# Reading a minibinder's interface with an oyster lectin

A phenylalanine at the end of a helix sits among aromatic and polar neighbours on the target, a C-type lectin domain-containing protein from the oyster Crassostrea gigas. The binder is an 85-residue helical miniprotein. All structures and binding outcomes here are computed, and none has been measured.

Target sequence: MKKHFYLFIYLVFGTSGISTDCPDNWIRFADSCYLFMTRYPMQWIEAMTFCKTFDAKLAEVETHPEDTFIRHEARVYGAYKESFWIGGNDLISEGKWMWMTSHTPLHYTNWAHGEPSNEFGGEHCMSLLFYTDYHWNDERCKTVLPFICEKETSSPALGMLVG

Starting binder: QVSEIAQELLNIPYDSEDERLDHLIKNSFLLLGFVKSPRSLRKAKKILRIVERYAAAEESEHDAIGEEIEAELEELLAILEEEMQ

The two are predicted to dock like this:
Amino acid sequence: MKKHFYLFIYLVFGTSGISTDCPDNWIRFADSCYLFMTRYPMQWIEAMTFCKTFDAKLAEVETHPEDTFIRHEARVYGAYKESFWIGGNDLISEGKWMWMTSHTPLHYTNWAHGEPSNEFGGEHCMSLLFYTDYHWNDERCKTVLPFICEKETSSPALGMLVG
Amino acid sequence: QVSEIAQELLNIPYDSEDERLDHLIKNSFLLLGFVKSPRSLRKAKKILRIVERYAAAEESEHDAIGEEIEAELEELLAILEEEMQ
Repeated sequence: MKKHFYLFIYLVFGTSGISTDCPDNWIRFADSCYLFMTRYPMQWIEAMTFCKTFDAKLAEVETHPEDTFIRHEARVYGAYKESFWIGGNDLISEGKWMWMTSHTPLHYTNWAHGEPSNEFGGEHCMSLLFYTDYHWNDERCKTVLPFICEKETSSPALGMLVG
Repeated sequence: QVSEIAQELLNIPYDSEDERLDHLIKNSFLLLGFVKSPRSLRKAKKILRIVERYAAAEESEHDAIGEEIEAELEELLAILEEEMQ
């Protein structure tokens, strides 16, 4: 049955863009497209601005399935040598971590052991730390890192099947 | 729109041996984040076309085209600074 399901999607939308419905260089998971940007590492605020040019945000990891996907891809793109910025921060109030774009507190968490530490009093931005198997870390916001953008797909998978 | 310019800029082939192109593209992305007016949008579209021309050109042309991109980026920055007044 899976083959007929994917054939139907293919026939409805043609050969380009239908199976992923994400732009070139972006990877689909559920109803989102993700860009793992290693070519142009940036400070946290610059990375946020970069994502906004695509109508995207720094990734917000809100569920265990999303975390599993992101860490799997981070292992590939970062090769256990590169960490990644994501959208978490405590810039408004120390120790109160929130997602930048949604303005929501963290419900799901996956901090590395002993994190967030705020060791030097300026670690207000969240990264996936390569040597902790991409668990979360608080990091100085001016550190230059690769980063992950997230945006909603233009055509949710369920909508494509019904329509 | 800005997102279409950003995607076209991202699609320019990466060349790890051309640090100048990488700097020009990175600076283009950073300025794109502030583009909101028709005037700044027209300038951003012009910059994209020149960057595409750089990527398609022979190395002997890169100095001249690169200077052209730098000049246009400076003009875009001036437009954005004026608009933020």

That phenylalanine is target F54. The binder's first helix lies against it and target T53, while the second reaches target Y40, M42, E46 and F50. Each design mutates the current lead, the best binder so far, and is compared with it.

## 1. A6R

Is A6R tolerated without loss of affinity? No, predicted affinity falls sharply.

Binder A6, in the first helix, rests against target T53 and F54. With arginine, no reliable bound arrangement emerges, suggesting that a long, charged side chain does not fit there.

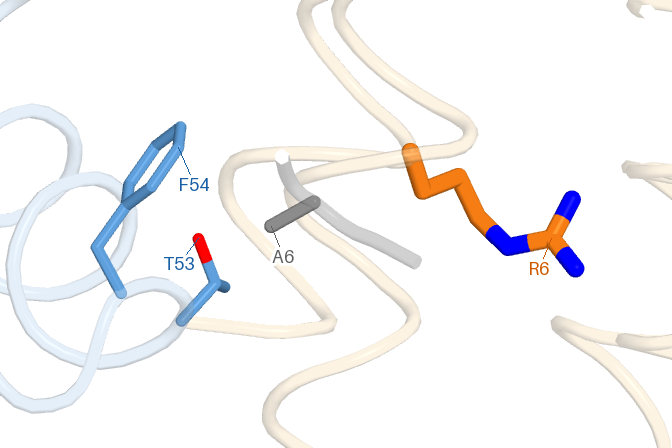
A6R overlaid on the earlier pose, with the old side chain gray, the new one orange, and target T53 and F54 blue. Here and below, any dashes link polar atoms that lie close in one sampled model; the text goes by what most predictions agree on, which may be fewer bonds.

## 2. L32Y

Would the L32Y variant bind less well than the current lead? Yes, it is predicted to bind far less well.

Binder L32, in the second helix, touches target T53. The tyrosine variant has no dependable placement, perhaps because its larger, polar-tipped ring is hard to accommodate.

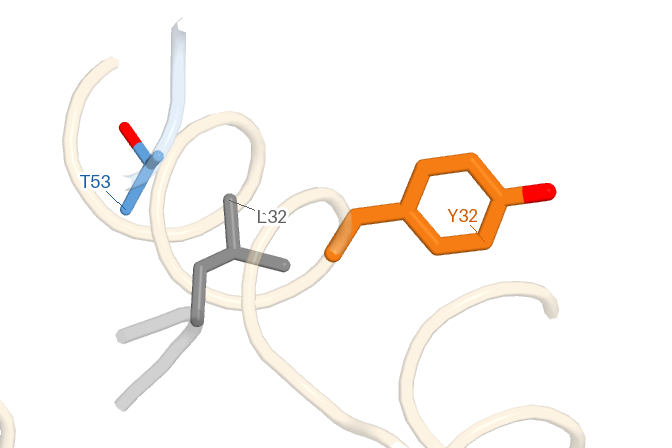
L32Y overlaid on the earlier pose, beside target T53.

## 3. H23E

Is H23E an upgrade? Yes, it is a predicted upgrade and becomes the current lead.

Neither histidine nor glutamate at this second-helix position keeps contact with the target. Elsewhere, binder Y14 gains a hydrogen bond to target Y40, and binder L10 loses contact with target N25. These indirect shifts do not clearly explain the gain.

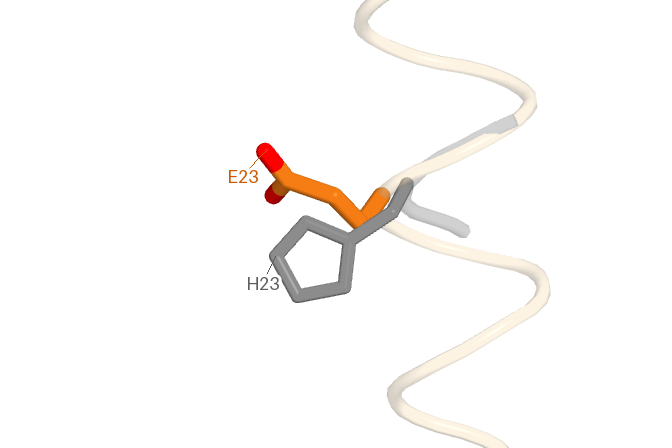
H23E, with no target residue near enough to draw.

## 4. D22N

Can the binder take D22N without losing affinity? Yes, and predicted affinity even improves, so N22 is carried forward.

In the current lead, D22 on the second helix forms a salt bridge with target R39. Asparagine, similar in size but neutral, lies against target Y40 instead. Binder Y14 trades its hydrogen bond to that tyrosine for packing, and binder L10 regains target N25. Packing around the target's ring may be worth more than the charge pair.

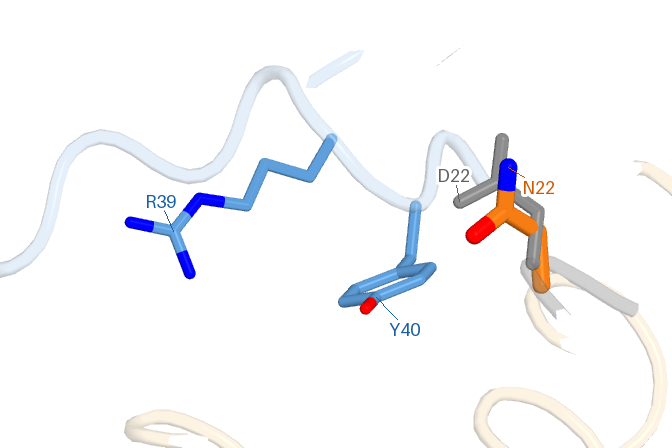
D22N with target R39 and Y40.

## 5. Q7M and L10I

Would Q7M with L10I weaken binding? Yes, modelled binding is much weaker.

Both positions lie in the first helix. Binder Q7 hydrogen-bonds to the backbone of target D24, whereas methionine only rests against target P23 and F54. Binder I10 keeps leucine's backbone hydrogen bond to target R39, but its packing moves from target N25 and L35 to M37, R39, Y40, F50 and F54. Binder N11 also loses a hydrogen bond to target N25, and binder F29 loses contact with target Y40. The new packing may not repay the lost polar bonds, though neither mutation can be blamed alone.

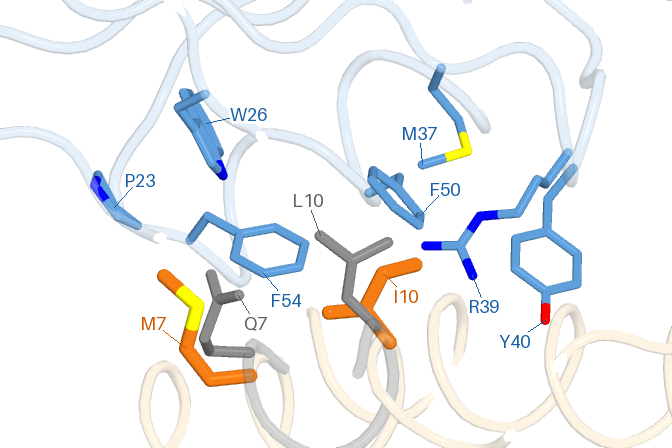
Q7M and L10I with target P23, W26, M37, R39, Y40, F50 and F54.

## 6. F29Y

Is F29Y an upgrade? No, it is a steep predicted downgrade.

Binder F29, on the second helix, nestles among target Y40, F50 and F54. Adding a hydroxyl leaves no convincing complex, possibly because the polar group is poorly accommodated in these surroundings.

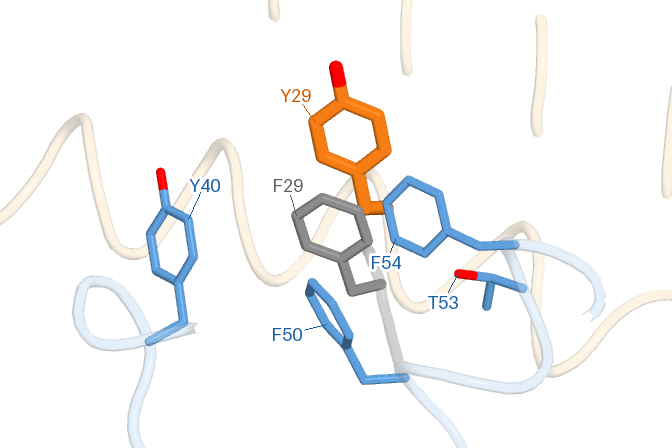
F29Y overlaid on the earlier pose, with target Y40, F50, T53 and F54.

## 7. A6L, K26V and L32H

Are A6L, K26V and L32H tolerated together? No, much of the predicted affinity is lost.

In the current lead, A6 and L32 both touch target T53, and A6 also meets target F54. Binder K26, in the second helix, hydrogen-bonds to the backbone of target P41 and lies along target M42. The variant cannot be placed reliably. Crowding at binder position 6 would fit the A6R result, but any of the three could contribute.

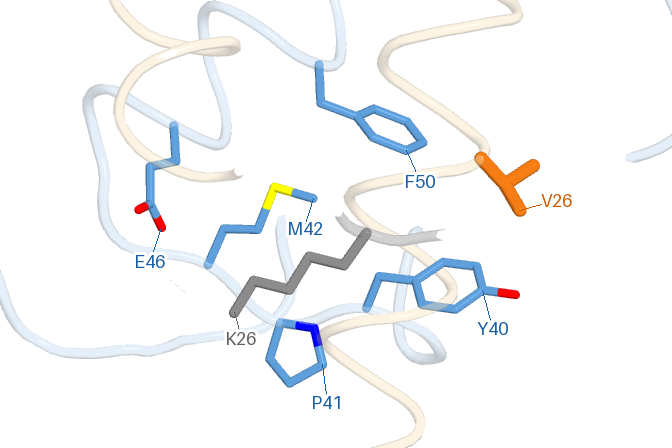
K26V overlaid on the earlier pose, with target Y40, P41, M42, E46 and F50.

## 8. A6S and F29Y

Would a design with A6S and F29Y bind less well than the current lead? No, it is predicted to bind better, and both mutations are kept.

Binder S6 preserves alanine's packing against target T53 and F54 and adds hydrogen bonds to that threonine's backbone and side chain. Binder Y29 meets target Y40, F50 and F54, as phenylalanine does, while binder Y14 loses contact with target Y40.

Only A6S separates this design from design 6, so serine appears to make the tyrosine acceptable, perhaps by anchoring the first helix with little added bulk. Its effect without the tyrosine is untested.

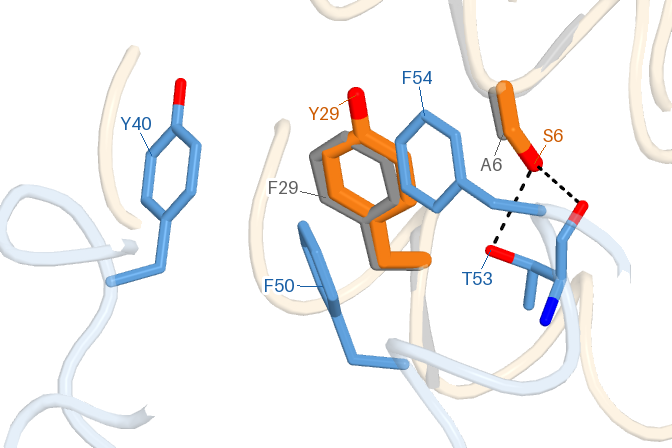
A6S and F29Y with target Y40, F50, T53 and F54.

## 9. S16K

Is S16K a step up? No, predicted binding takes a large step down.

Binder S16 sits in a loop and has no lasting contact with the target, yet lysine leaves the binder without a trustworthy placement. The contacts do not explain this.

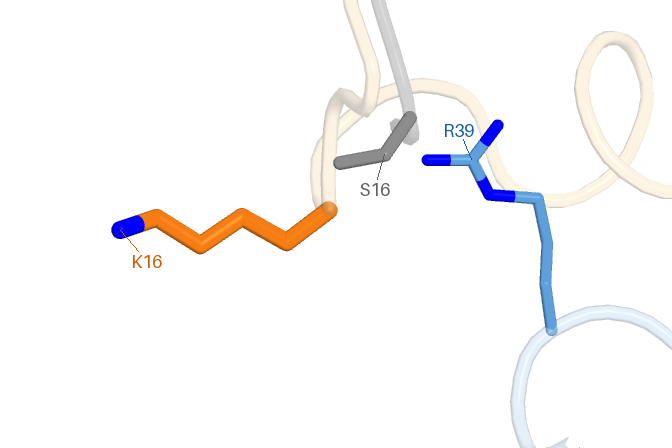
S16K overlaid on the earlier pose, near target R39.

## 10. Y14W

Does affinity survive Y14W? No, computed affinity drops steeply.

Binder Y14, in the same loop, leans on target R39. Tryptophan can also stack against arginine, but no well-defined complex results here. Its larger double ring may not suit the available space.

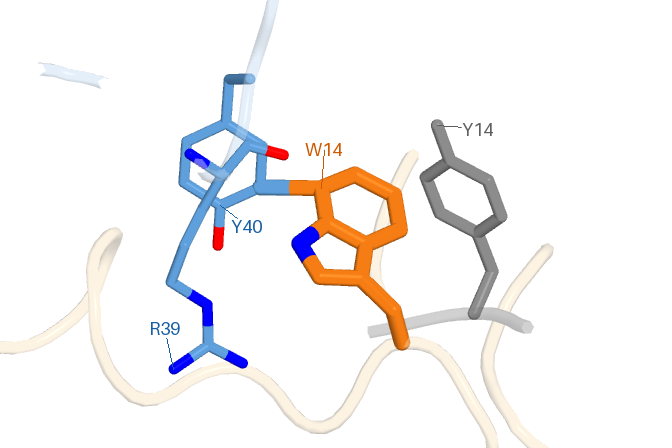
Y14W with target R39 and Y40.

## 11. S3P, S16D and N22D

Would S3P, S16D and N22D together weaken binding? Yes, it is expected to be far weaker.

Binder S3, early in the first helix, touches target F54 and hydrogen-bonds to target D55. Binder N22 rests on target Y40, and binder S16 has no regular partner. The variant finds no reliable bound position. Proline removes a hydroxyl and a backbone hydrogen donor, and N22D reverses an earlier gain, but the effects cannot be separated.

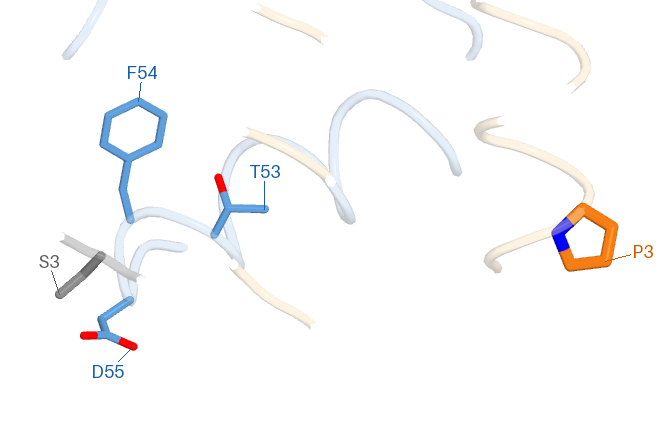
S3P overlaid on the earlier pose, with target T53, F54 and D55.

## 12. Q7E, L30M and G33I

Do Q7E, L30M and G33I add up to an upgrade? No, they give a predicted downgrade.

Binder E7 retains glutamine's contact with target P23 and hydrogen bond to target W26, and adds packing against target F54 and a salt bridge with target K151. Lacking an amide donor, it loses the bond to the backbone of target D24.

On the second helix, binder M30 extends leucine's reach from target M42 and E46 to T49 and F50. Binder I33 meets target T49 and K52, where glycine only grazes T49 and T53. Binder Y14 gains a hydrogen bond to the backbone of target R39 and contact with target Y40. However, binder Y29 loses that same tyrosine, and binder S3 loses its bond to target D55. The added contacts apparently do not offset the losses.

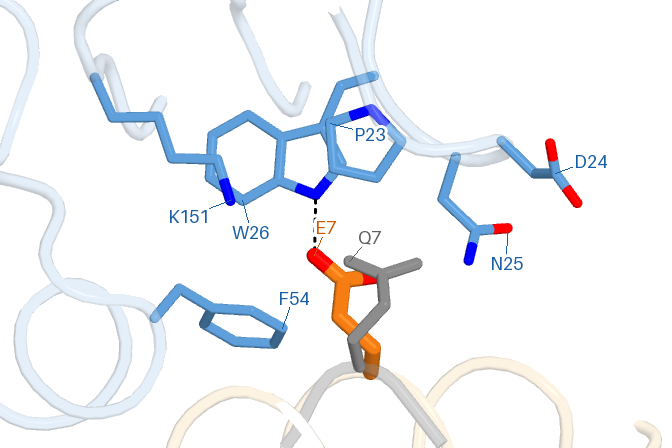
Q7E with target P23, D24, N25, W26, F54 and K151.

## 13. D15N, N27Q and L77Q

Are D15N, N27Q and L77Q tolerated without loss of affinity? Yes, and modelled affinity even rises, so all three enter the current lead.

They lie in the binder's loop, second helix and fourth helix, respectively. None engages the target consistently before or after mutation, so the contacts leave the gain unexplained.

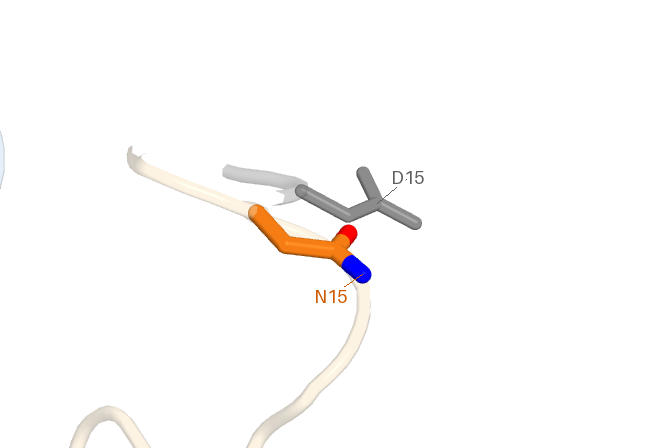
D15N, with no target residue close enough to show.

## 14. Q7I and L32F

Would the Q7I and L32F variant bind less well than the current lead? Yes, less well, according to the prediction.

Binder I7 keeps glutamine's packing against target P23 and F54 but cannot hydrogen-bond to target W26 or the D24 backbone. Binder F32 touches target T53, as leucine does. Binder V2 loses its packing against that threonine and binder S3 its backbone bond to it, although binder N11 gains a hydrogen bond to target N25 and binder L30 reaches target T49. Losing glutamine's bonds is a plausible cause, but it is not isolated.

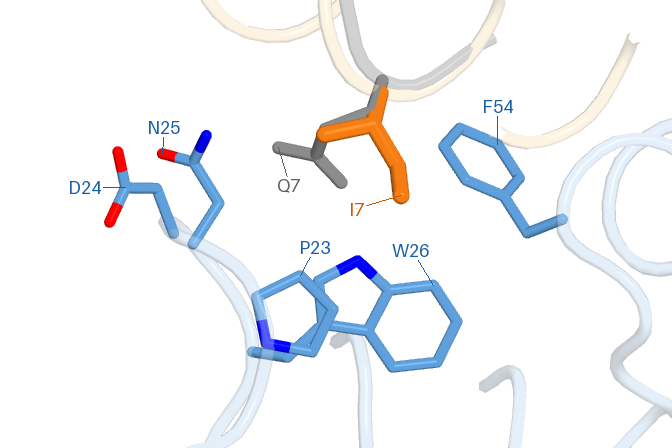
Q7I with target P23, D24, N25, W26 and F54.

## 15. Y29L

Is Y29L an upgrade? No, it is a large downgrade in computed binding.

Binder Y29 fits against target Y40, F50 and F54, and with leucine no credible complex appears. This aromatic cluster probably needs the broad face of a ring, which leucine cannot supply despite being hydrophobic.

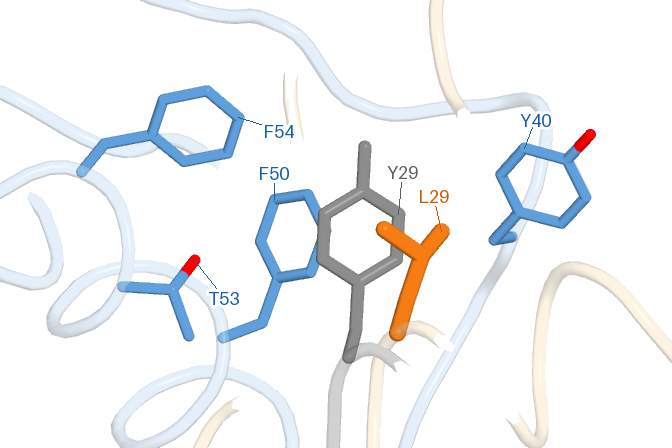
Y29L with target Y40, F50, T53 and F54.

## 16. S6T, N11T and I25E

Is affinity preserved with S6T, N11T and I25E? No, the predicted loss is severe.

Binder S6 hydrogen-bonds to target T53, binder N11 in the first helix only brushes target D24 and N25, and binder I25 in the second covers target Y40. The variant has no dependable placement. Threonine's extra methyl may crowd binder position 6, or glutamate may spoil a hydrophobic contact, but no single mutation can be held responsible.

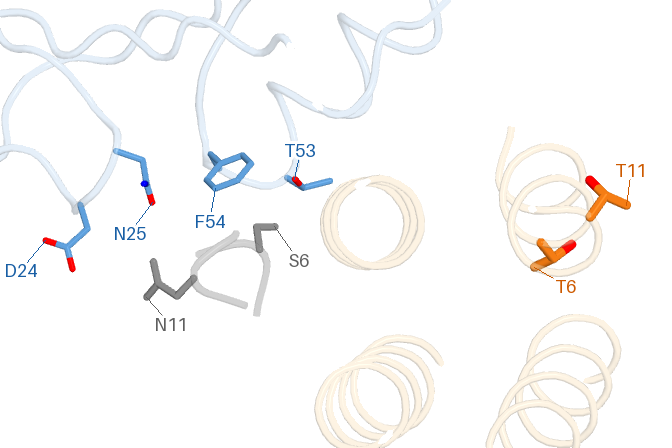
S6T and N11T overlaid on the earlier pose, with target D24, N25, T53 and F54.

## What this target wants from a binder

The best overall is design 13, predicted to bind far better than the start. It carries A6S, D15N, D22N, H23E, N27Q, F29Y and L77Q.

Final binder: QVSEISQELLNIPYNSEDERLNELIKQSYLLLGFVKSPRSLRKAKKILRIVERYAAAEESEHDAIGEEIEAELEELQAILEEEMQ

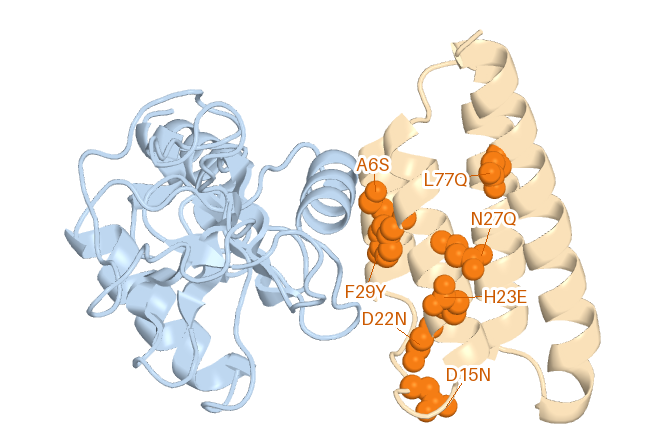
The final complex, with the target pale blue, the binder pale orange and side chains that differ from the start as orange spheres.

On the binder's first helix, the predictions favor a small residue at position 6, particularly serine bonding to target T53. They also favor keeping binder S3 by target D55, binder L10 against target L35 and F54, and binder Q7, whose amide links target D24 and W26. The evidence for those three comes only from combined mutations.

On the second helix, they favor an aromatic ring at position 29 against target Y40, F50 and F54, with tyrosine succeeding only alongside binder S6. Neutral N22 and hydrophobic I25 on the binder flank target Y40, while binder K26 and L30 cover target M42. In the binder's loop, tyrosine is preferred to tryptophan at position 14.

The predictions argue against bulk at binder position 6, lysine at 16, leucine at 29 and tyrosine at 32, and against trading the first helix's hydrogen bonds for extra packing.